The target is a LytR/AlgR family response regulator transcription factor from Fibrella.

Target sequence: MKRVPYKRGEQTFEPENVAYLIGESNYSHVHQVDGEVILSCRNLKWFEDQWPAFVRLHKSALINVNSIAYYATGESNRVVMTDNAELIIARRRVPEVFSLLAAKGITKKEDELAYDDSSSYM

Starting nanobody, numbered sequentially rather than by an antibody scheme: QVQLVEYGGGSVQAGGYLRLSCVASGSTISDYLMGWYRQAPGKERELVASIFGDVLISYADSVKGRFTISRDNAKNTVYLQMNSLKPEDTAVYYCAAAYLGRSVPDYWGQGTQVTVSS

Co-folded model of the target and the binder:
Amino acid sequence: MKRVPYKRGEQTFEPENVAYLIGESNYSHVHQVDGEVILSCRNLKWFEDQWPAFVRLHKSALINVNSIAYYATGESNRVVMTDNAELIIARRRVPEVFSLLAAKGITKKEDELAYDDSSSYM
Amino acid sequence: QVQLVEYGGGSVQAGGYLRLSCVASGSTISDYLMGWYRQAPGKERELVASIFGDVLISYADSVKGRFTISRDNAKNTVYLQMNSLKPEDTAVYYCAAAYLGRSVPDYWGQGTQVTVSS
């Protein structure tokens, strides 16, 4: 079965137009602030090394701090982007990421309810 | 080819909860944007929640805070925990798989009925 690629990027990315990147194998899916998703042949580290406003949340996720709406704790530790995408922070990264985001004044939210007593469902 | 089978549908009173499962075969779910869609009678099918890998999750506004999508890679299964159910959640729920970046899912399950009584 043939995968249908969406836009293949040979183009230069302006970091202010990128909301977040999702790594897959040796490629990166570049999620633009306008909602476009562009495939890049560069891995996340290549972008991370060049873009100081971006934070590595996960081996597979690199995000633009300027596109964060808030970060959250509770059932999971995650960043919520301005487009409502939720990105999970790797467990080992949580202390560093939370410290960074707090220092930048980004809003923190806590999950409100222990409504489901079955916290193992996550 | 990927085959998807939904389990866990049923009838429940308003305020109750259900957990749906989508068991995939033929390929690993970690390669796909996995989603739950629903279709009420006379309505268009709508996205409810989606998950890619262990990192990217999205929810429809109408279910945010009440529904939780998750996955278990060892069982090749995606779940939808539905809490605080309302009559307007009554629909056939479909599991779907799409390549990341596609606007329309490539594979669909047969659907499972969820009915919420007031």
């Amino acid at each position: 079965m043939k995968r249908v690629p969406y836009k293949r990027g040979e183009q230069t990315f302006e970091p202010e137009n990128v909301a977040y990147l999702i790594g897959e194998s040796n490629y990166s899916h570049v999620h633009q602030v306008d909602g476009e998703v562009i495939l890049s042949c560069r891995n996340l580290k290549w972008f991370e090394d060049q873009w100081p406003a971006f934070v590595r949340l996960h081996k597979s996720a690199l995000i633009n701090v300027n596109s964060i709406a808030y970060y959250a704790t509770g059932e999971s530790n995650r960043v919520v982007m301005t487009d409502n995408a939720e990105l999970i922070i790797a467990r080992r990264r949580v202390p560093e990421v939370f410290s960074l985001l707090a220092a930048k004044g980004i809003t923190k939210k806590e999950d409100e309810l222990a409504y489901d007593d079955s916290s193992s469902y996550m | 080819q990927v085959q998807l089978v939904e389990y866990g549908g049923g009838s429940v009173q308003a305020g109750g909860y259900l957990r749906l499962s989508c068991v995939a075969s033929g390929s690993t779910i970690s390669d796909y944007l996995m989603g739950w869609y629903r279709q009420a009678p006379g309505k268009e099918r709508e996205l409810v929640a989606s998950i890619f890998g262990d990192v990217l999750i999205s929810y429809a506004d109408s279910v945010k805070g009440r529904f939780t999508i998750s996955r278990d890679n060892a069982k090749n299964t995606v779940y939808l925990q539905m809490n605080s159910l309302k009559p307007e959640d009554t629909a056939v729920y479909y599991c779907a798989a799409a390549y990341l970046g596609r606007s329309v899912p490539d594979y669909w399950g047969q659907g499972t009925q969820v009915t919420v009584s007031s």

Every structure and every effect on binding described here is predicted by computation, not measured.

The first mutant combines two substitutions in the binder's CDR2, Phe52Leu and Ile57Pro. Phe52 rests on target Ile22, while Ile57 lies against target Ile88 and shares a backbone hydrogen bond with target Glu86. By the score, the mutant is inferior to the starting design, which remains the template, the best design so far. No reliable binding pose emerges. Proline lacks an amide hydrogen and may disrupt the backbone pairing, but its effect cannot be separated from the loss of the phenyl ring.

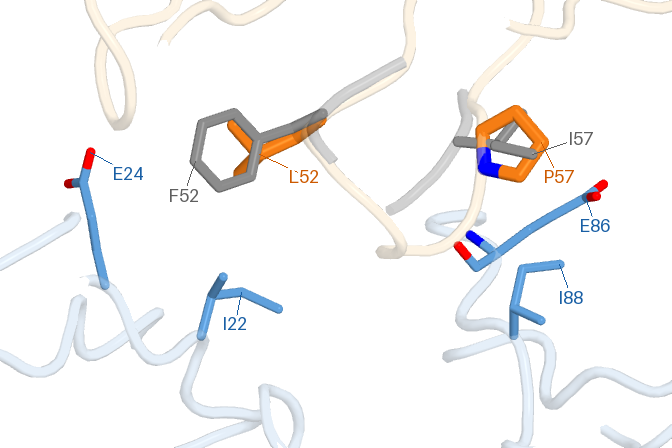
Ile57Pro and Phe52Leu laid onto the template's pose near target Ile22, Glu24, Glu86 and Ile88, with old side chains gray, new ones orange and target residues blue. Each close-up shows one of several predicted models, with close polar atoms joined by dashes; the description keeps to bonds found in a majority of the models.

Leu56Phe replaces a CDR2 leucine that sits against target Tyr20 and Leu87. The score rates this mutant inferior, and its placement on the target is uncertain. Both residues are hydrophobic, so the difficulty may lie in the ring's size and shape.

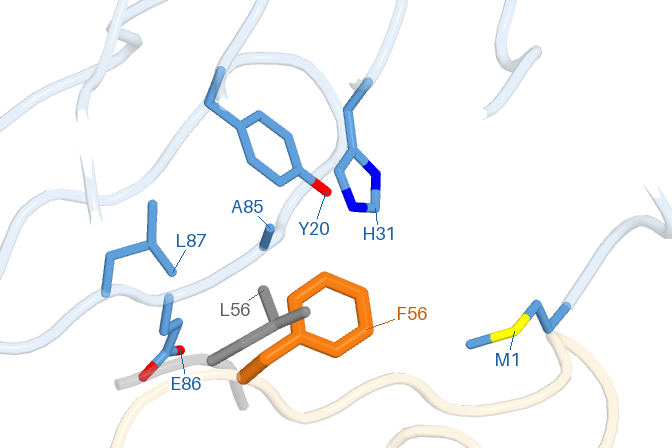
Leu56Phe with target residues including Tyr20, His31 and Leu87.

In CDR3, Leu100Thr alters a residue that touches target His29. The result is inferior by the score, with no dependable pose. The shorter, more polar threonine probably covers the histidine ring less well.

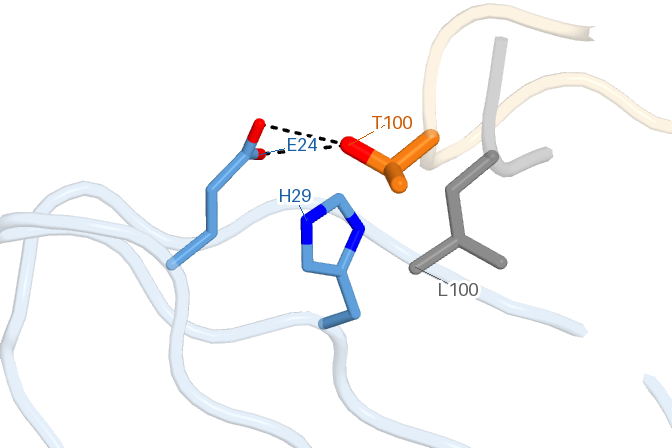
Leu100Thr beside target Glu24 and His29.

Tyr107Lys puts a positive charge in place of a CDR3 tyrosine that has no lasting contact with the target. This mutant scores as inferior and cannot be placed with confidence. The contacts do not explain why.

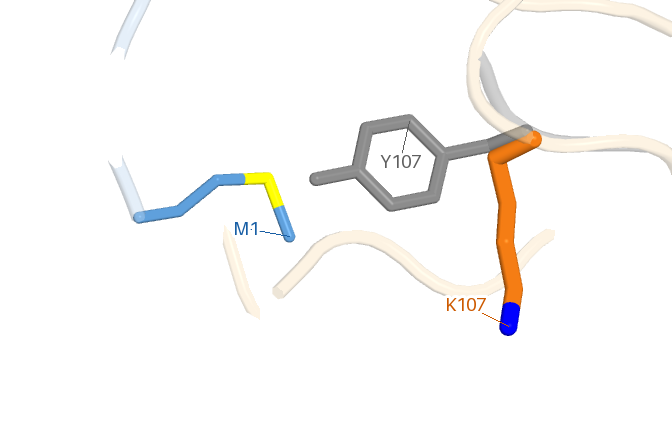
Tyr107Lys laid onto the template's pose, with target Met1.

Tyr107Met gives the same noncontacting position an uncharged, flexible side chain. It too is inferior by the score and lacks a trustworthy pose. Since charged and neutral replacements both fall short, the tyrosine may help support the binder's own loop.

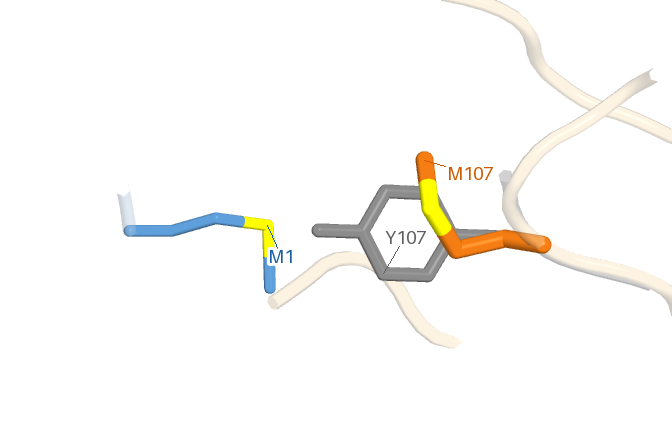
Tyr107Met laid onto the template's pose, with target Met1.

Ile57Asn and Leu100Val together alter the residue that meets target Glu86 and Ile88 and the one that meets target His29. The pair is inferior by the score, and the arrangement of the complex is unresolved. Each substitution removes nonpolar surface, so either or both could be responsible.

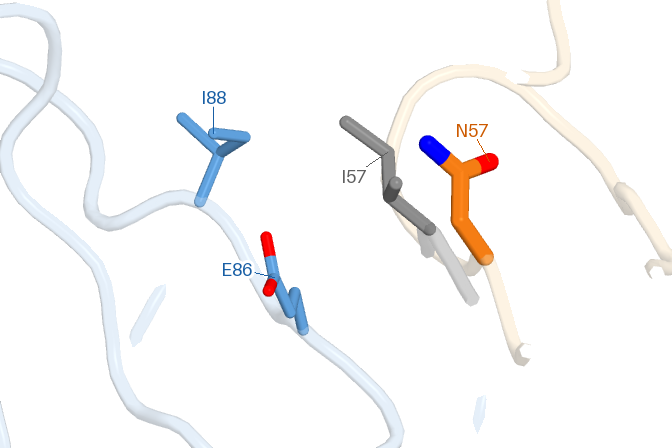
Ile57Asn next to target Glu86 and Ile88.

Leu100Tyr exchanges the leucine on target His29 for an aromatic residue. By the score this mutant is far superior, and it becomes the template. Tyr100 lies against target Ile22, His29 and His31 and forms a hydrogen bond with His31, although binder Leu56 loses touch with target Tyr20. A broad ring with a polar tip plausibly suits histidines, which offer both flat faces and hydrogen-bonding nitrogens.

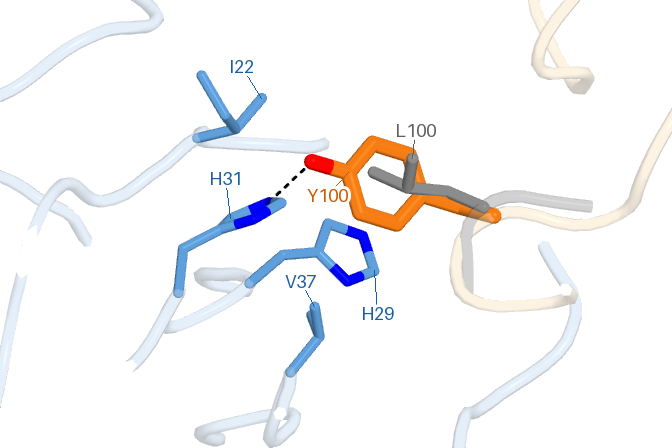
Leu100Tyr among target Ile22, His29, His31 and Val37.

Ser58Tyr enlarges a CDR2 residue that only grazes target Asn84, while Tyr100Thr replaces the ring on target Ile22, His29 and His31. The double mutant is inferior to the new template by the score. The binder shifts, leaving Tyr58 brushing target Asp83 and Thr100 in a backbone hydrogen bond with target Tyr6. Binder Val55 gains packing on target Ile22 and Ile88, but Phe52 leaves target Glu24 and Asp54 loses its hydrogen bond to target His58. Removing Tyr100 is a likely cause, though this mutant does not isolate it.

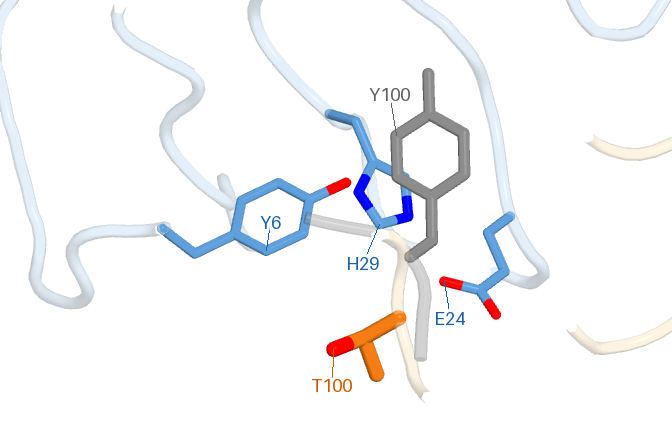
Tyr100Thr near target Tyr6, Glu24 and His29, with the template laid onto the mutant's pose.

Val55Tyr changes a CDR2 valine that leans on target His58 and pairs its backbone with that of target Ile88. The score finds it far inferior. Tyr55 keeps the backbone bond and reaches target Ile22, His58, Ser60 and Ile88, yet the binder loses the Phe52 contact with target Glu24 and the Asp54 bond to target His58. The bulky ring appears to win its contacts at its neighbors' expense.

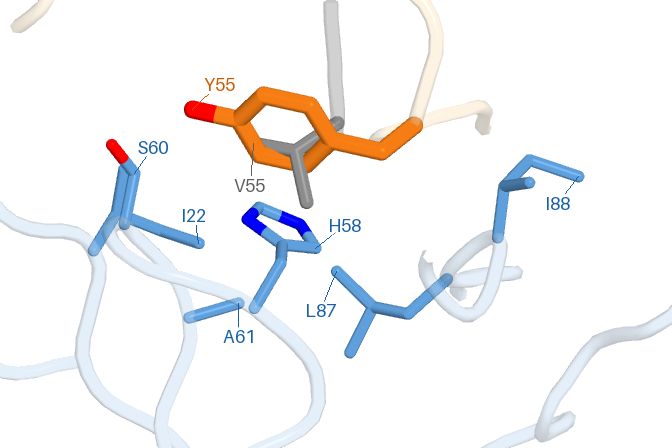
Val55Tyr with target residues including Ile22, His58, Ser60 and Ile88.

Val55Ile adds just one methylene group to that valine beside target His58 and Ile88. This mutant is also far inferior by the score. Ile55 retains the valine's contacts, but the binder moves: Leu56 regains target Tyr20, while Phe52 and Asp54 lose the same interactions as with Val55Tyr. The site seems to have little room to spare.

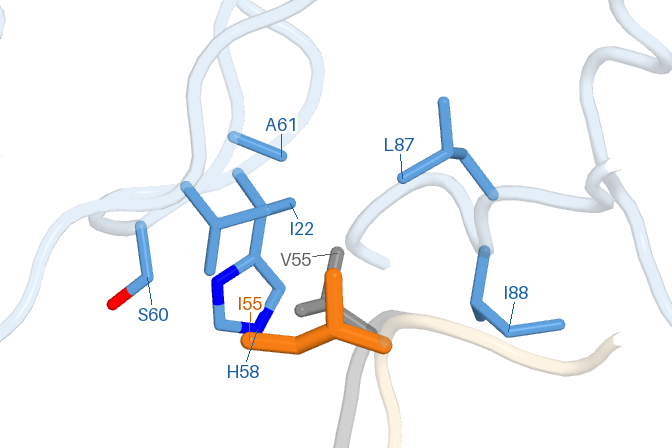
Val55Ile with target residues including Ile22, His58, Ser60 and Ile88.

Asp31Ser in CDR1 and Gly101Pro in CDR3 replace two residues with no persistent target contact. The mutant is superior by the score, and both substitutions join Tyr100 in the template. Pro101 now rests on target Val37, whereas Ser31 still has no steady partner. Proline may help by adding nonpolar contact and stiffening the loop beside Tyr100, but removing the aspartate's charge could also contribute.

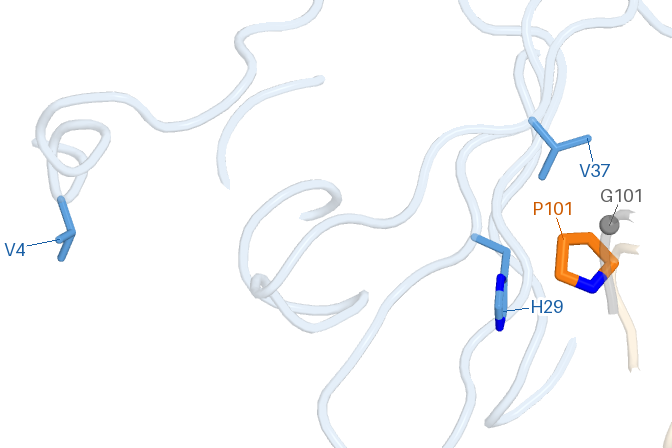
Gly101Pro near target Val4, His29 and Val37.

Tyr100Leu restores the original leucine where tyrosine covers target His29 and His31 and hydrogen-bonds to the latter. By the score, the reversion is far inferior. In an altered pose, Leu100 meets target Tyr6, binder Phe52 and Pro101 move onto target His29, and Pro101 leaves target Val37. This suggests that the tyrosine holds CDR3 in register on the histidine pair.

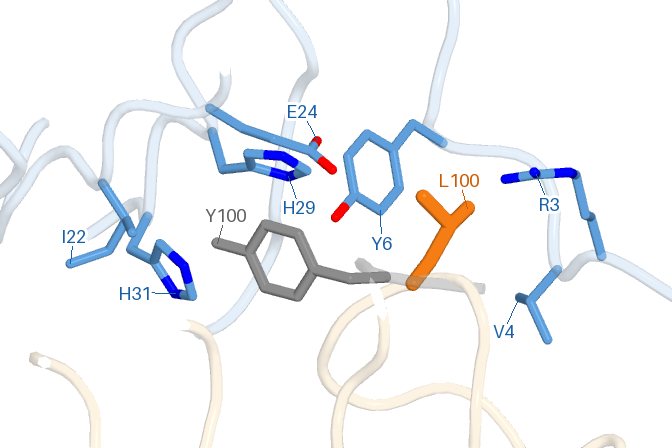
Tyr100Leu with target residues including Tyr6, His29 and His31.

Val55Ile returns on the template that now carries Ser31 and Pro101, where the valine still touches target His58 and pairs with target Ile88. It proves inferior by the score. Ile55 keeps these interactions and adds target Ile22 and Ser60, while binder Leu56 loses target Ile22 and Pro101 gains target His29. Crowding is again plausible, although the penalty is smaller and different neighbors are disturbed.

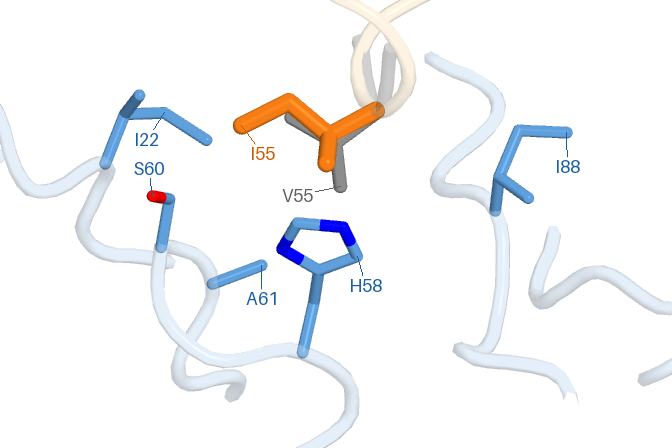
Val55Ile among target Ile22, His58, Ser60, Ala61 and Ile88.

Val55Gly removes the side chain on target His58 from the residue that pairs with target Ile88. The mutant scores as far inferior, and no convincing pose is found. Glycine offers little packing surface and may loosen the paired backbone. Together with the larger replacements, it points to a site fitted to valine's size.

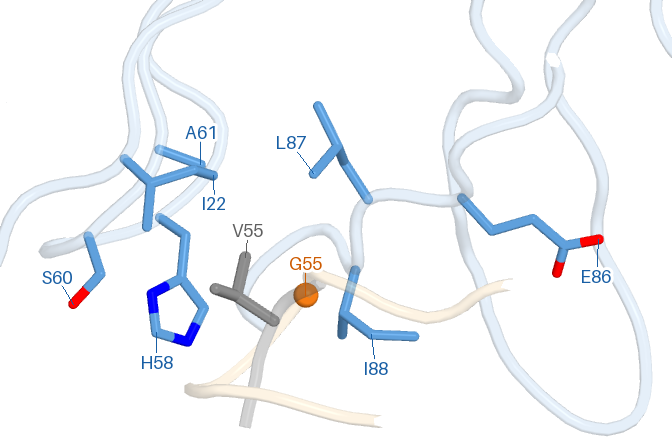
Val55Gly laid onto the template's pose, with target residues including Ile22, His58 and Ile88.

Leu56His places a polar ring where leucine now contacts target Ile22 and Leu87. This substitution is far inferior by the score and leaves the binding mode uncertain. Like the earlier phenylalanine, histidine may be poorly shaped for this spot, and its polarity could add a cost between aliphatic side chains.

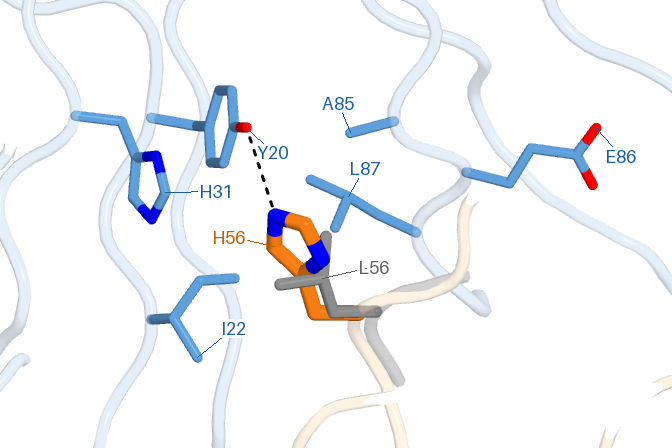
Leu56His with target residues including Tyr20, Ile22 and Leu87.

Leu56Phe and Tyr100Ser change both the leucine on target Ile22 and Leu87 and the tyrosine on target His29 and His31. The score marks the combination as far inferior, and the binder has no well-defined position. Both probably contribute, since Leu56Phe alone and a different replacement of Tyr100 each fare poorly.

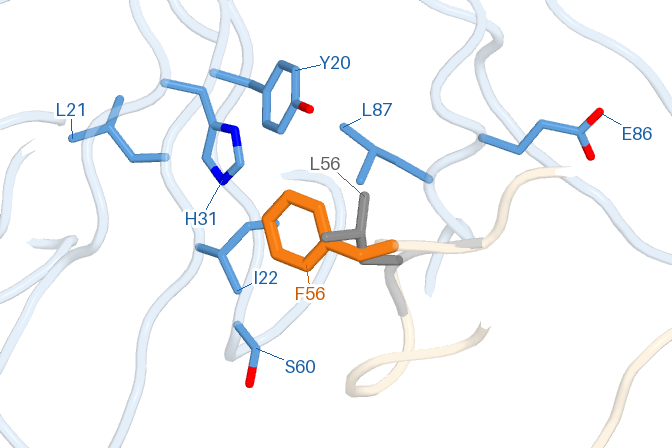
Leu56Phe laid onto the template's pose, with target residues including Tyr20, Ile22, His31 and Leu87.

Ser58Arg puts a long, positive side chain on a CDR2 position that has no stable target contact in this template. The mutant is superior by the score and becomes the template. Arg58 forms a salt bridge with target Asp83, hydrogen-bonds to that residue's backbone and to target Tyr20, and lies against target Ala85. Its reach and charge probably let it engage a polar patch that serine is too short to use.

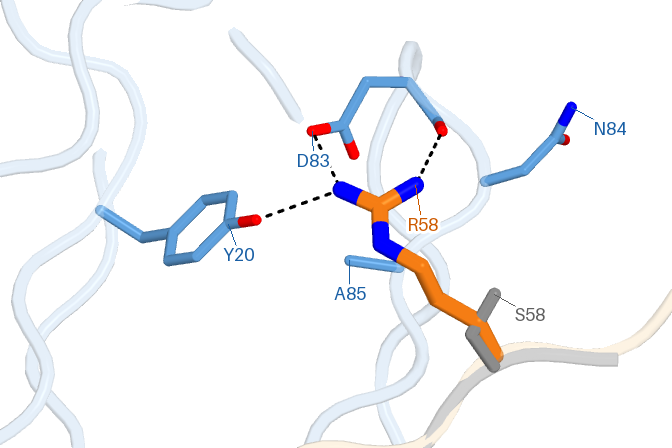
Ser58Arg beside target Tyr20, Asp83, Asn84 and Ala85.

Pro101Lys swaps the CDR3 proline on target Val37 for a flexible, charged residue. By the score it is inferior, so proline stays. Lys101 finds no steady partner, and a new contact between binder Tyr17 and target Tyr115 evidently does not compensate. The loss of proline's packing, its rigidity or both is the likely reason.

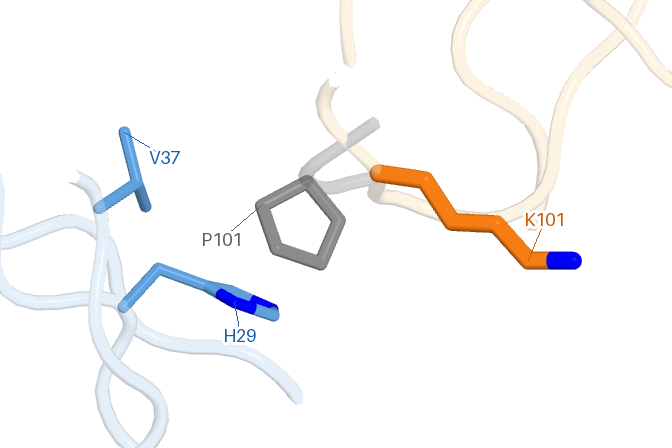
Pro101Lys near target His29 and Val37.

The best design overall carries Asp31Ser, Ser58Arg, Leu100Tyr and Gly101Pro. It is far superior to the starting nanobody by the score, and its interface is predicted with confidence.

Final sequence: QVQLVEYGGGSVQAGGYLRLSCVASGSTISSYLMGWYRQAPGKERELVASIFGDVLIRYADSVKGRFTISRDNAKNTVYLQMNSLKPEDTAVYYCAAAYYPRSVPDYWGQGTQVTVSS

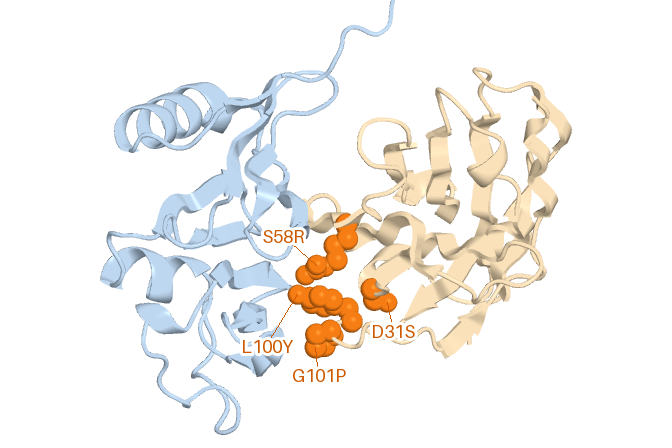
The whole final complex, with the target pale blue, the binder pale orange and the side chains that differ from the start as orange spheres.

The predictions favor a binder whose CDR2 pairs with a target strand, through backbone hydrogen bonds from Val55 to target Ile88 and from Ile57 to target Glu86. Aliphatic side chains suit this stretch: valine at 55 against target Ile22 and His58, leucine at 56 against target Ile22 and Leu87, and isoleucine at 57 against target Ile88. Binder Phe52 covers target Ile22 and Glu24, although the evidence for positions 52 and 57 comes only from double mutants. Three further modelled contacts are never tested directly: Asp54 with target His58, Tyr59 with target Glu86, and framework Lys64 with target Asn84.

Around this core, predicted binding benefits from a hydrogen-bonding aromatic ring at binder position 100 for target His29 and His31, a long positive side chain at 58 for target Asp83 and Tyr20, and proline at 101 for target Val37. The separate value of binder Ser31 is unknown. In the binder, the predictions disfavor enlarging or removing the side chain at 55, placing a ring at 56, giving up the tyrosine at 100, and replacing Tyr107 despite its lack of steady contact. They also caution against added bulk that gains contacts for one residue while displacing those of its neighbors.